Mutational analysis of a nanobody designed against a CHRD domain-containing protein

The starting design is a nanobody (VHH) that rests against strands and loops of a CHRD domain-containing protein from Betaproteobacteria, using its three complementarity-determining regions (CDRs) and part of its framework. The structures and binding changes described here are predictions of a computational model, not observations.

Target sequence: MKTTAVLSAALLALAGCATVQDKMPDWMPGSGAIKVSLTGAEEVPPVNTQASGSGSFRVGSDGTISGSVTTKGVQGTMAHIHQGAKGANGPVIVPLAQSGDTYSVPAGRKLTEAQMQALKAGNLYVNVHSDRYKGGEVRAQLTP

Starting design: EVQLVESGGGLVQAGGSLRLSCVASGITISDDILAWYRQPPGNERDWVATIYGDETEYADSVKGRFTVSRDNAKNTLYLQMNSLEPEDTATYYCWDNAHDIWGQGTLVTVSS

The predicted pose of the binder on its target:
């Protein structure tokens, strides 16, 4: 079976299906985006709050991570990605940069191989902290 | 050569205290996320404490008893362990997130 080489995909993309995925809009199926919906009920211990958050992240095959979350009803002081299973707390691994109610991964950030395995196992989470809830007010696991 | 070297472990009676040190060489740790982990005998490595800037976080099992701190001038991470319990018996490791390196560990044994 002869496959005609599609050289036009060669923004060096021939070797990189990941390159195609990285350019897809977040809403498109197969985009590789990790959608999150942050709630107080997902915190450990659970937080009774009307606040919420939402967003998405992308993690490339080399561990490069990007994305952001936006909150509503949180007087947020900081936000992070942590390593921890659902129902458990764990260490900060990626601090997020705050701009208003949006918390974004800084440019150039990479996950380690161990952190990539934790992601695949559902053992990374994002949360947003507040003065009232210093351990976090709203949280979601990152589910690829 | 890049390395983290833990020290300060030993045998201590329940209710006692120890301070662990983790000295970094070949890298500067002042802006890094740094953590302590421990591995109890026959068990997996568990997270203990994390420091990043002025932020500190602790596992529930050690909150109020353990304090993580850093001395940037000495390029050293510390873990002050108070009110030690036999369940704290483990090999303690330090870890630097940015460089993904671990120390060799220091054994803490808490006797009843």
């Amino acid at each position: 079976m002869k496959t005609t080489a599609v050289l036009s995909a060669a923004l060096l993309a021939l070797a990189g299906c990941a390159t195609v995925q990285d350019k897809m809009p977040d809403w498109m199926p197969g985009s590789g985006a990790i959608k999150v919906s942050l709630t107080g009920a997902e915190e450990v211990p659970p937080v009774n709050t009307q606040a919420s958050g939402s967003g998405s992240f992308r993690v490339g095959s080399d561990g490069t991570i990007s994305g952001s979350v936006t909150t509503k009803g949180v007087q947020g002081t900081m936000a992070h990605i942590h390593q921890g299973a659902k129902g458990a707390n764990g260490p900060v691994i990626v601090p997020l940069a705050q701009s208003g109610d949006t918390y974004s991964v800084p440019a150039g950030r990479k996950l380690t191989e161990a952190q990539m395995q934790a992601l695949k196992a559902g053992n990374l989470y994002v949360n947003v902290h507040s003065d009232r809830y210093k351990g976090g007010e709203v949280r979601a696991q990152l589910t690829p | 050569e890049v390395q983290l070297v833990e020290s300060g472990g030993g045998l201590v009676q329940a209710g006692g205290s120890l301070r662990l040190s983790c000295v970094a060489s070949g890298i500067t740790i002042s802006d890094d996320i740094l953590a302590w982990y421990r591995q109890p005998p026959g068990n997996e490595r568990d997270w203990v404490a994390t420091i990043y800037g002025d932020e500190t976080e602790y596992a529930d099992s050690v909150k109020g008893r353990f304090t993580v701190s850093r001395d940037n001038a000495k390029n050293t991470l510390y873990l002050q362990m108070n009110s030690l319990e036999p369940e704290d018996t483990a090999t303690y490791y330090c870890w630097d997130n940015a460089h993904d390196i671990w120390g060799q560990g220091t054994l803490v044994t808490v006797s009843s």

Numbering is sequential along each chain and follows no antibody scheme. Binder Ile33 in CDR1 lies against target Val92, Ile93 and Pro95, while framework Trp47 covers target Asn89, Gly90 and Pro91. In CDR2, Thr50 meets target Pro91, Tyr52 meets target Pro95, Glu55 touches target Met78 and hydrogen-bonds to target His80, and Glu57 hydrogen-bonds to the backbone of target Val92. In CDR3, Asn97 hydrogen-bonds to the target's Ile93 backbone and Gln115, and Asp100 leans on target Thr112. Each variant is made from the working design, meaning the best so far, and compared with it.

In terms of binding the target, E57I in CDR2 presumably makes the binder far inferior to the starting design. Isoleucine has no polar side-chain group to reproduce the glutamate's hydrogen bond to the target Val92 backbone, which may be why the model finds no reliable placement for this variant.

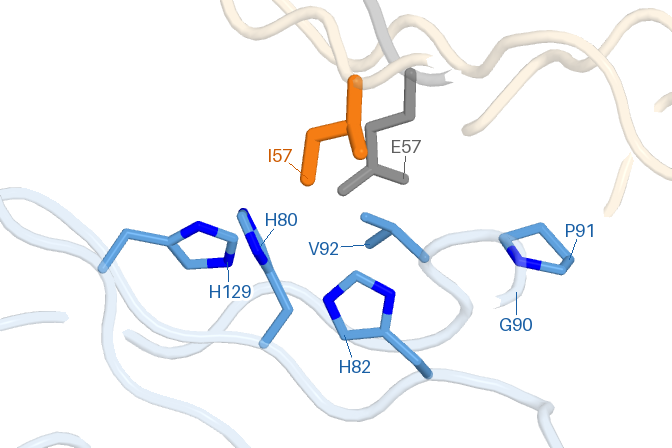
E57I is shown with the old side chain in gray, the new one in orange, and target His80, His82, Gly90, Pro91, Val92 and His129 in blue. The close-ups each come from a single predicted structure, whose polar contacts are dashed; only those that persist from model to model count as bonds in the text.

Adding Y52V to the binder's CDR2 should make binding weaker. The tyrosine rests on target Pro95, whereas the smaller valine meets target Val92 instead. Aromatic rings pack well against proline, and the new contact apparently does not repay that loss.

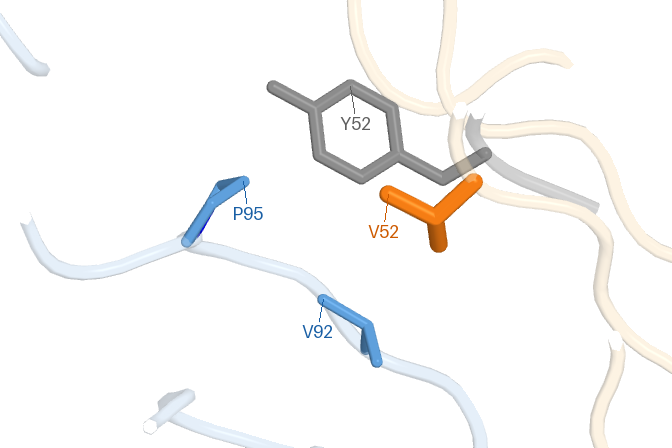
Y52V is shown beside target Val92 and Pro95.

What E55Y does, in the model, is boost binding, and this variant becomes the working design. The CDR2 glutamate touches target Met78 and hydrogen-bonds to His80; the tyrosine gives up that bond but lies against both residues and reaches target Val92 and His129. A broad ring plausibly suits this surface of methionine, valine and histidines. Binder Asn97 also gains packing against target Ile93.

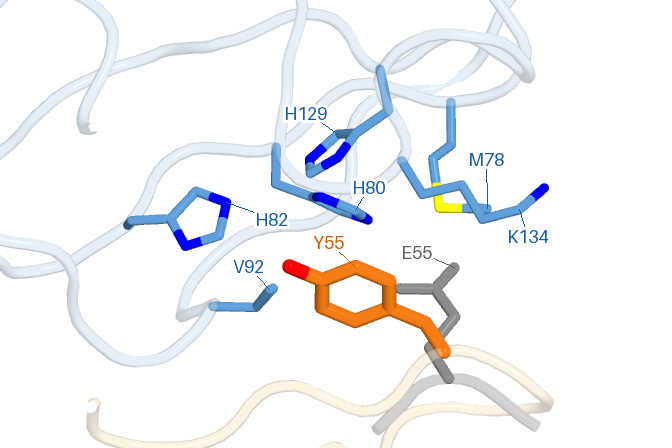
E55Y is shown among target Met78, His80, His82, Val92, His129 and Lys134.

When introduced into this binder, A98S in CDR3 is predicted to impair binding. Neither alanine nor serine makes lasting contact with the target, so the effect is probably indirect. Binder Glu57 gains packing against target Pro91 and a hydrogen bond to the Val92 backbone, but binder Ile33 and Asn97 lose their packing against target Val92 and Ile93, respectively.

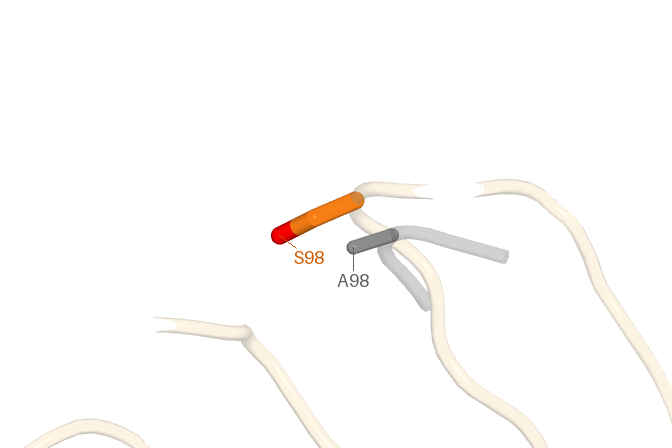
A98S is shown with no target residue near enough to be drawn.

For binding the target, I33L in CDR1 presumably leaves the binder much inferior to the working design. Leucine touches target Val92, Ile93 and Pro95 just as isoleucine does, so local contacts do not explain the drop. Moving the side-chain branch may disturb the wider fit, since binder Tyr55 loses target His129 and binder Asn97 no longer packs against target Ile93.

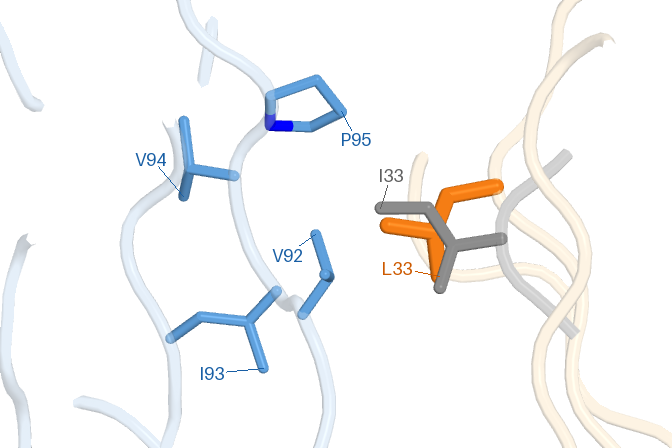
I33L is shown with target Val92, Ile93, Val94 and Pro95.

Adding E57P should make binding much weaker. In the working design, Glu57 only grazes target His82, Gly90 and Tyr125, yet the proline variant cannot be positioned with confidence. So little direct contact is at stake that a likelier cause is distortion of CDR2, because proline restricts the backbone and removes its amide hydrogen.

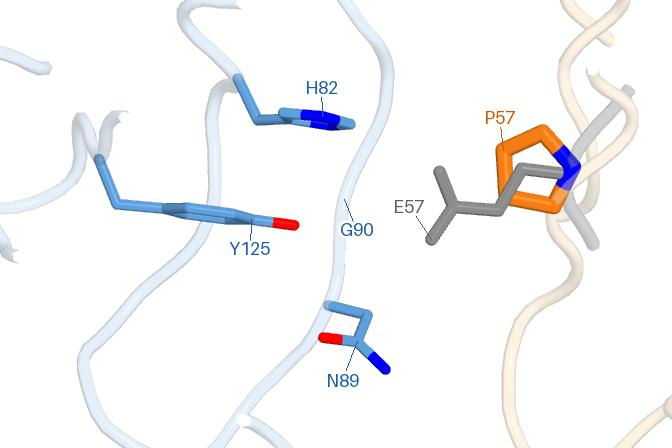
E57P is shown near target His82, Asn89, Gly90 and Tyr125.

The predicted effect of Y55T is to reduce binding. Where the tyrosine spans target Met78, His80, Val92 and His129, threonine just brushes Met78. It retains a hydroxyl group but seems too short to cover the patch.

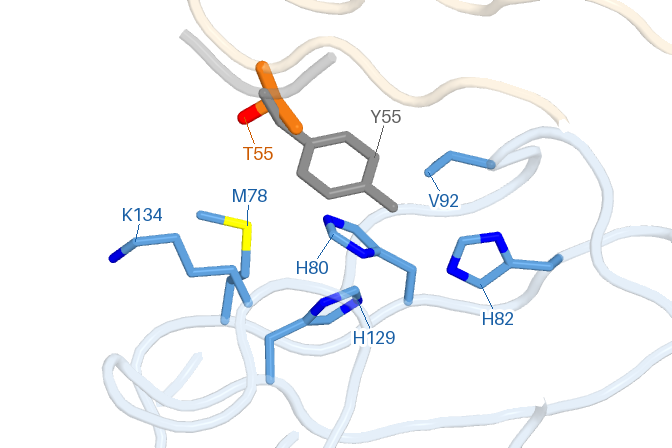
Y55T is shown among target Met78, His80, His82, Val92, His129 and Lys134.

When introduced into CDR2, T50I is expected to impair binding severely. Binder Thr50 is by now only in glancing contact with target Pro91 and Val92, and isoleucine yields no dependable bound arrangement. Although these neighbors are nonpolar, the position may lack room for a larger side chain or may need the hydroxyl.

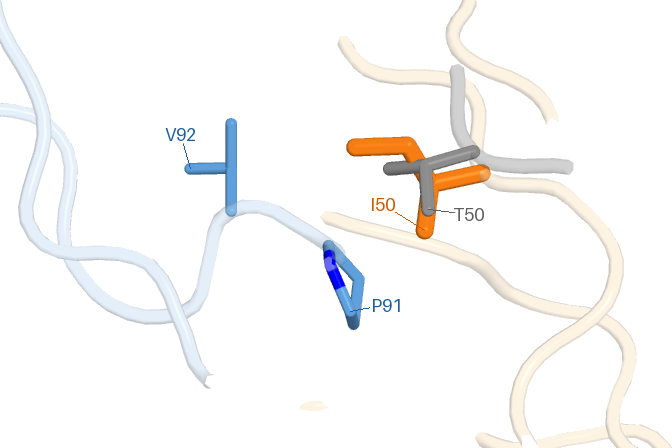
T50I is shown beside target Pro91 and Val92.

In terms of binding, Y52D presumably makes the binder superior to the working design, and it is carried forward alongside E55Y. In place of the tyrosine's contact with target Pro95, aspartate touches target Met78 and hydrogen-bonds to His80, and the nanobody shifts on the target. Binder Thr50 now packs against target Val92, and binder Asn97 hydrogen-bonds to target Arg109. In exchange, binder Ile33 and Asn97 lose packing against target Ile93, and binder Tyr55 leaves target Val92. Since valine fares poorly here, the gain probably reflects a polar partner for the histidine more than smaller size.

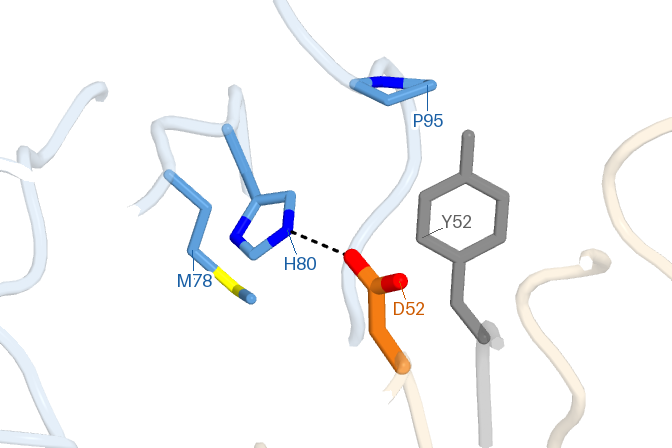
Y52D is shown with target Met78, His80 and Pro95.

Adding D100T to CDR3 should make binding tighter, and the mutation joins the working design. In the current arrangement, neither aspartate nor threonine keeps a contact with the target, although binder Glu57 gains packing against target Asn89. Removing a charge or altering the loop's shape could contribute, but the contacts do not establish a cause.

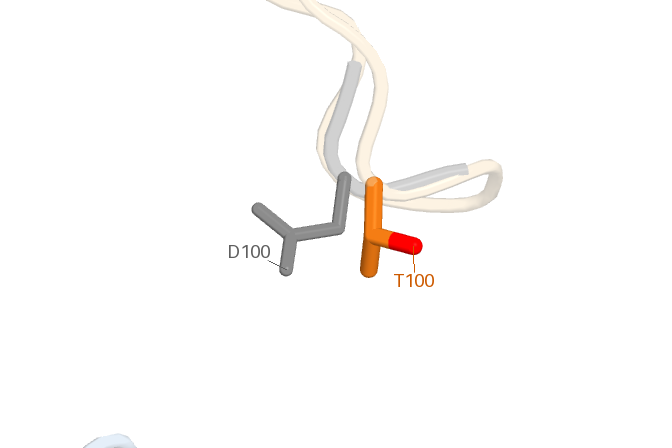
D100T is shown without target residues, none being close enough to draw.

What E57Q is expected to do is reduce binding. The glutamate both lies against target Asn89 and hydrogen-bonds to it, whereas glutamine bonds to the backbone of target Gly90. A salt bridge that the working design makes between binder Asp54 and target Lys134 disappears, as does the contact of binder Tyr55 with target His82. The side chains are similar in size, which suggests that the carboxylate itself matters.

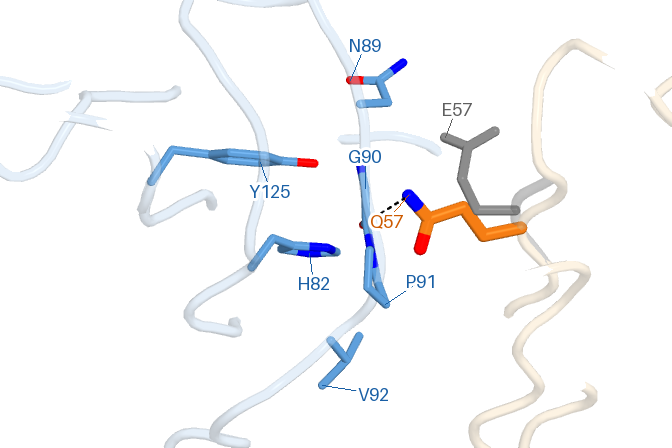
E57Q is shown near target His82, Asn89, Gly90, Pro91, Val92 and Tyr125.

When introduced into this binder, Y55I greatly impairs predicted binding. The tyrosine now covers target Met78, His80, His82, His129 and Gly135; isoleucine keeps only Met78 and His129 while adding target Lys134. Binder Thr50 and Glu57 also lose their packing, and binder Asn97 its bond to target Arg109. Hydrophobic bulk appears to be a poor substitute for a flat ring among these histidines.

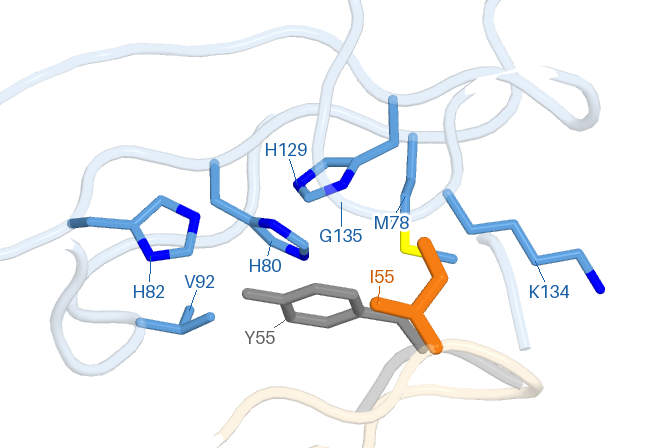
Y55I is shown among target Met78, His80, His82, Val92, His129, Lys134 and Gly135.

As a partner for the target, the Y55A variant is presumably far inferior to the working design. Alanine removes the whole ring that covers target Met78 and the neighboring histidines, and the model no longer settles on a credible complex. This supports reading binder Tyr55 as an anchor.

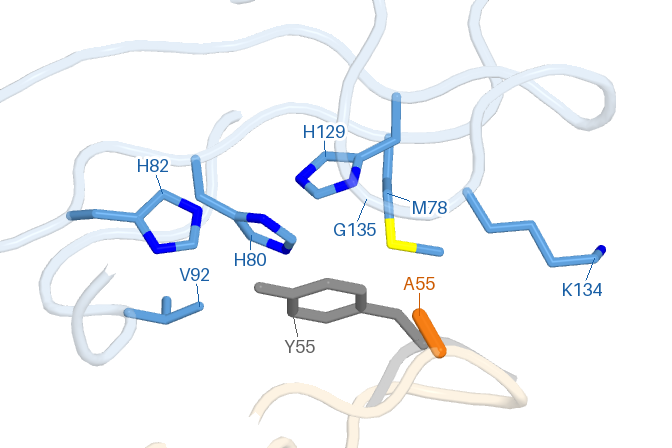
Y55A is shown with target Met78, His80, His82, Val92, His129, Lys134 and Gly135.

Adding D52N should make binding much weaker. The aspartate rests on target Met78 and hydrogen-bonds to His80, while asparagine hardly reaches His80. The salt bridge from binder Asp54 and the packing of binder Glu57 against target Asn89 are also lost. With shape nearly conserved, the negative charge, which makes a stronger hydrogen-bond acceptor, is the likely difference.

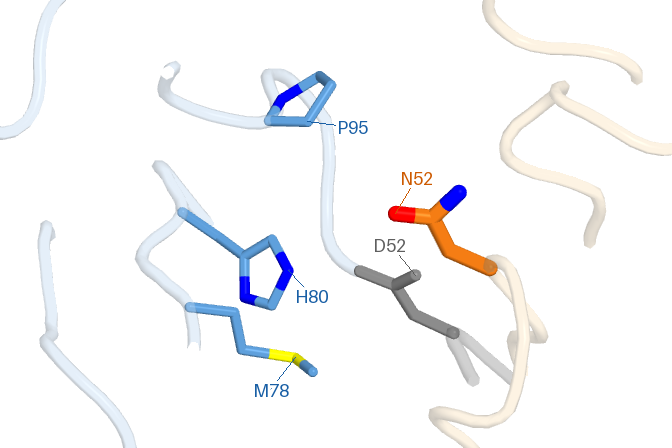
D52N is shown beside target Met78, His80 and Pro95.

What T50M does, by computation, is sharply reduce binding. Methionine retains the threonine's contact with target Val92, and binder Tyr55 gains target Lys134, but binder Asp54 loses its salt bridge to that lysine and binder Asn97 its bond to target Arg109. As with isoleucine, a larger side chain lacking the hydroxyl may unsettle the surrounding interface.

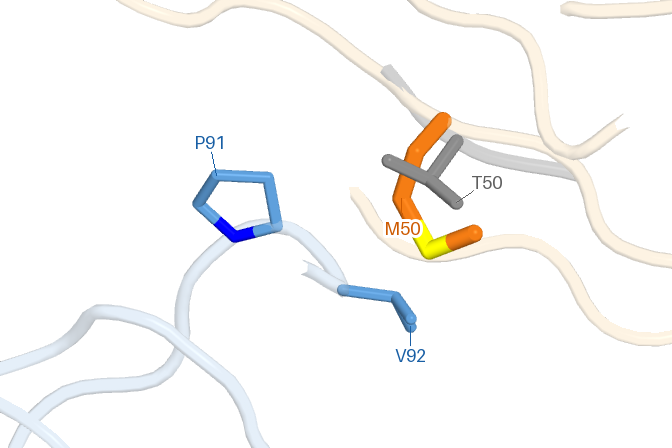
T50M is shown next to target Pro91 and Val92.

When introduced into the working design, E57S is predicted to impair binding. Serine makes no persistent target contact, so the hydrogen bond and packing with target Asn89 vanish, and the salt bridge from binder Asp54 goes too. Serine is polar but probably lacks the necessary reach and charge.

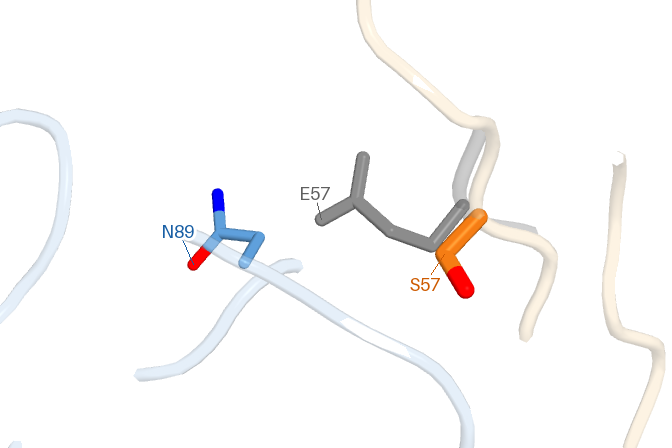
E57S is shown beside target Asn89.

The best design overall carries Y52D/E55Y/D100T. It is predicted to bind far better than the starting design, and its interface is modeled with confidence.

Final design: EVQLVESGGGLVQAGGSLRLSCVASGITISDDILAWYRQPPGNERDWVATIDGDYTEYADSVKGRFTVSRDNAKNTLYLQMNSLEPEDTATYYCWDNAHTIWGQGTLVTVSS

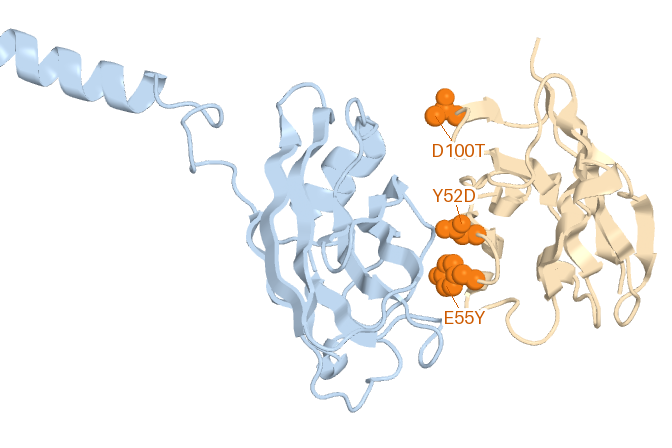
The whole final complex is shown with the target in pale blue, the binder in pale orange and the side chains changed by Y52D/E55Y/D100T as orange spheres.

Against this target, the predictions favor a CDR2 that combines an aromatic anchor with well-placed acidic side chains. Binder Tyr55 covers target Met78, His80, His82, His129 and Gly135, while binder Asp52 and Glu57 hydrogen-bond to target His80 and Asn89, respectively. On the adjoining nonpolar stretch, the preference is for isoleucine at binder position 33, over target Val92 and Pro95, and a compact threonine at position 50, against Val92. Away from direct contact, alanine is favored over serine at binder position 98, and threonine over aspartate at 100.

Other binder residues support the modeled interface but are untested by mutation. Trp47 lies on target Gly90 and Pro91, Asn97 bonds to the target's Ile93 backbone and Arg109, and Asp54 pairs with target Lys134 despite the like charge of target Asp131 nearby. At the tested binder positions, the predictions argue against small or aliphatic replacements for the ring at 55, neutral substitutes for the acids at 52 and 57, larger hydrophobic residues at 50, and even the seemingly conservative leucine at 33.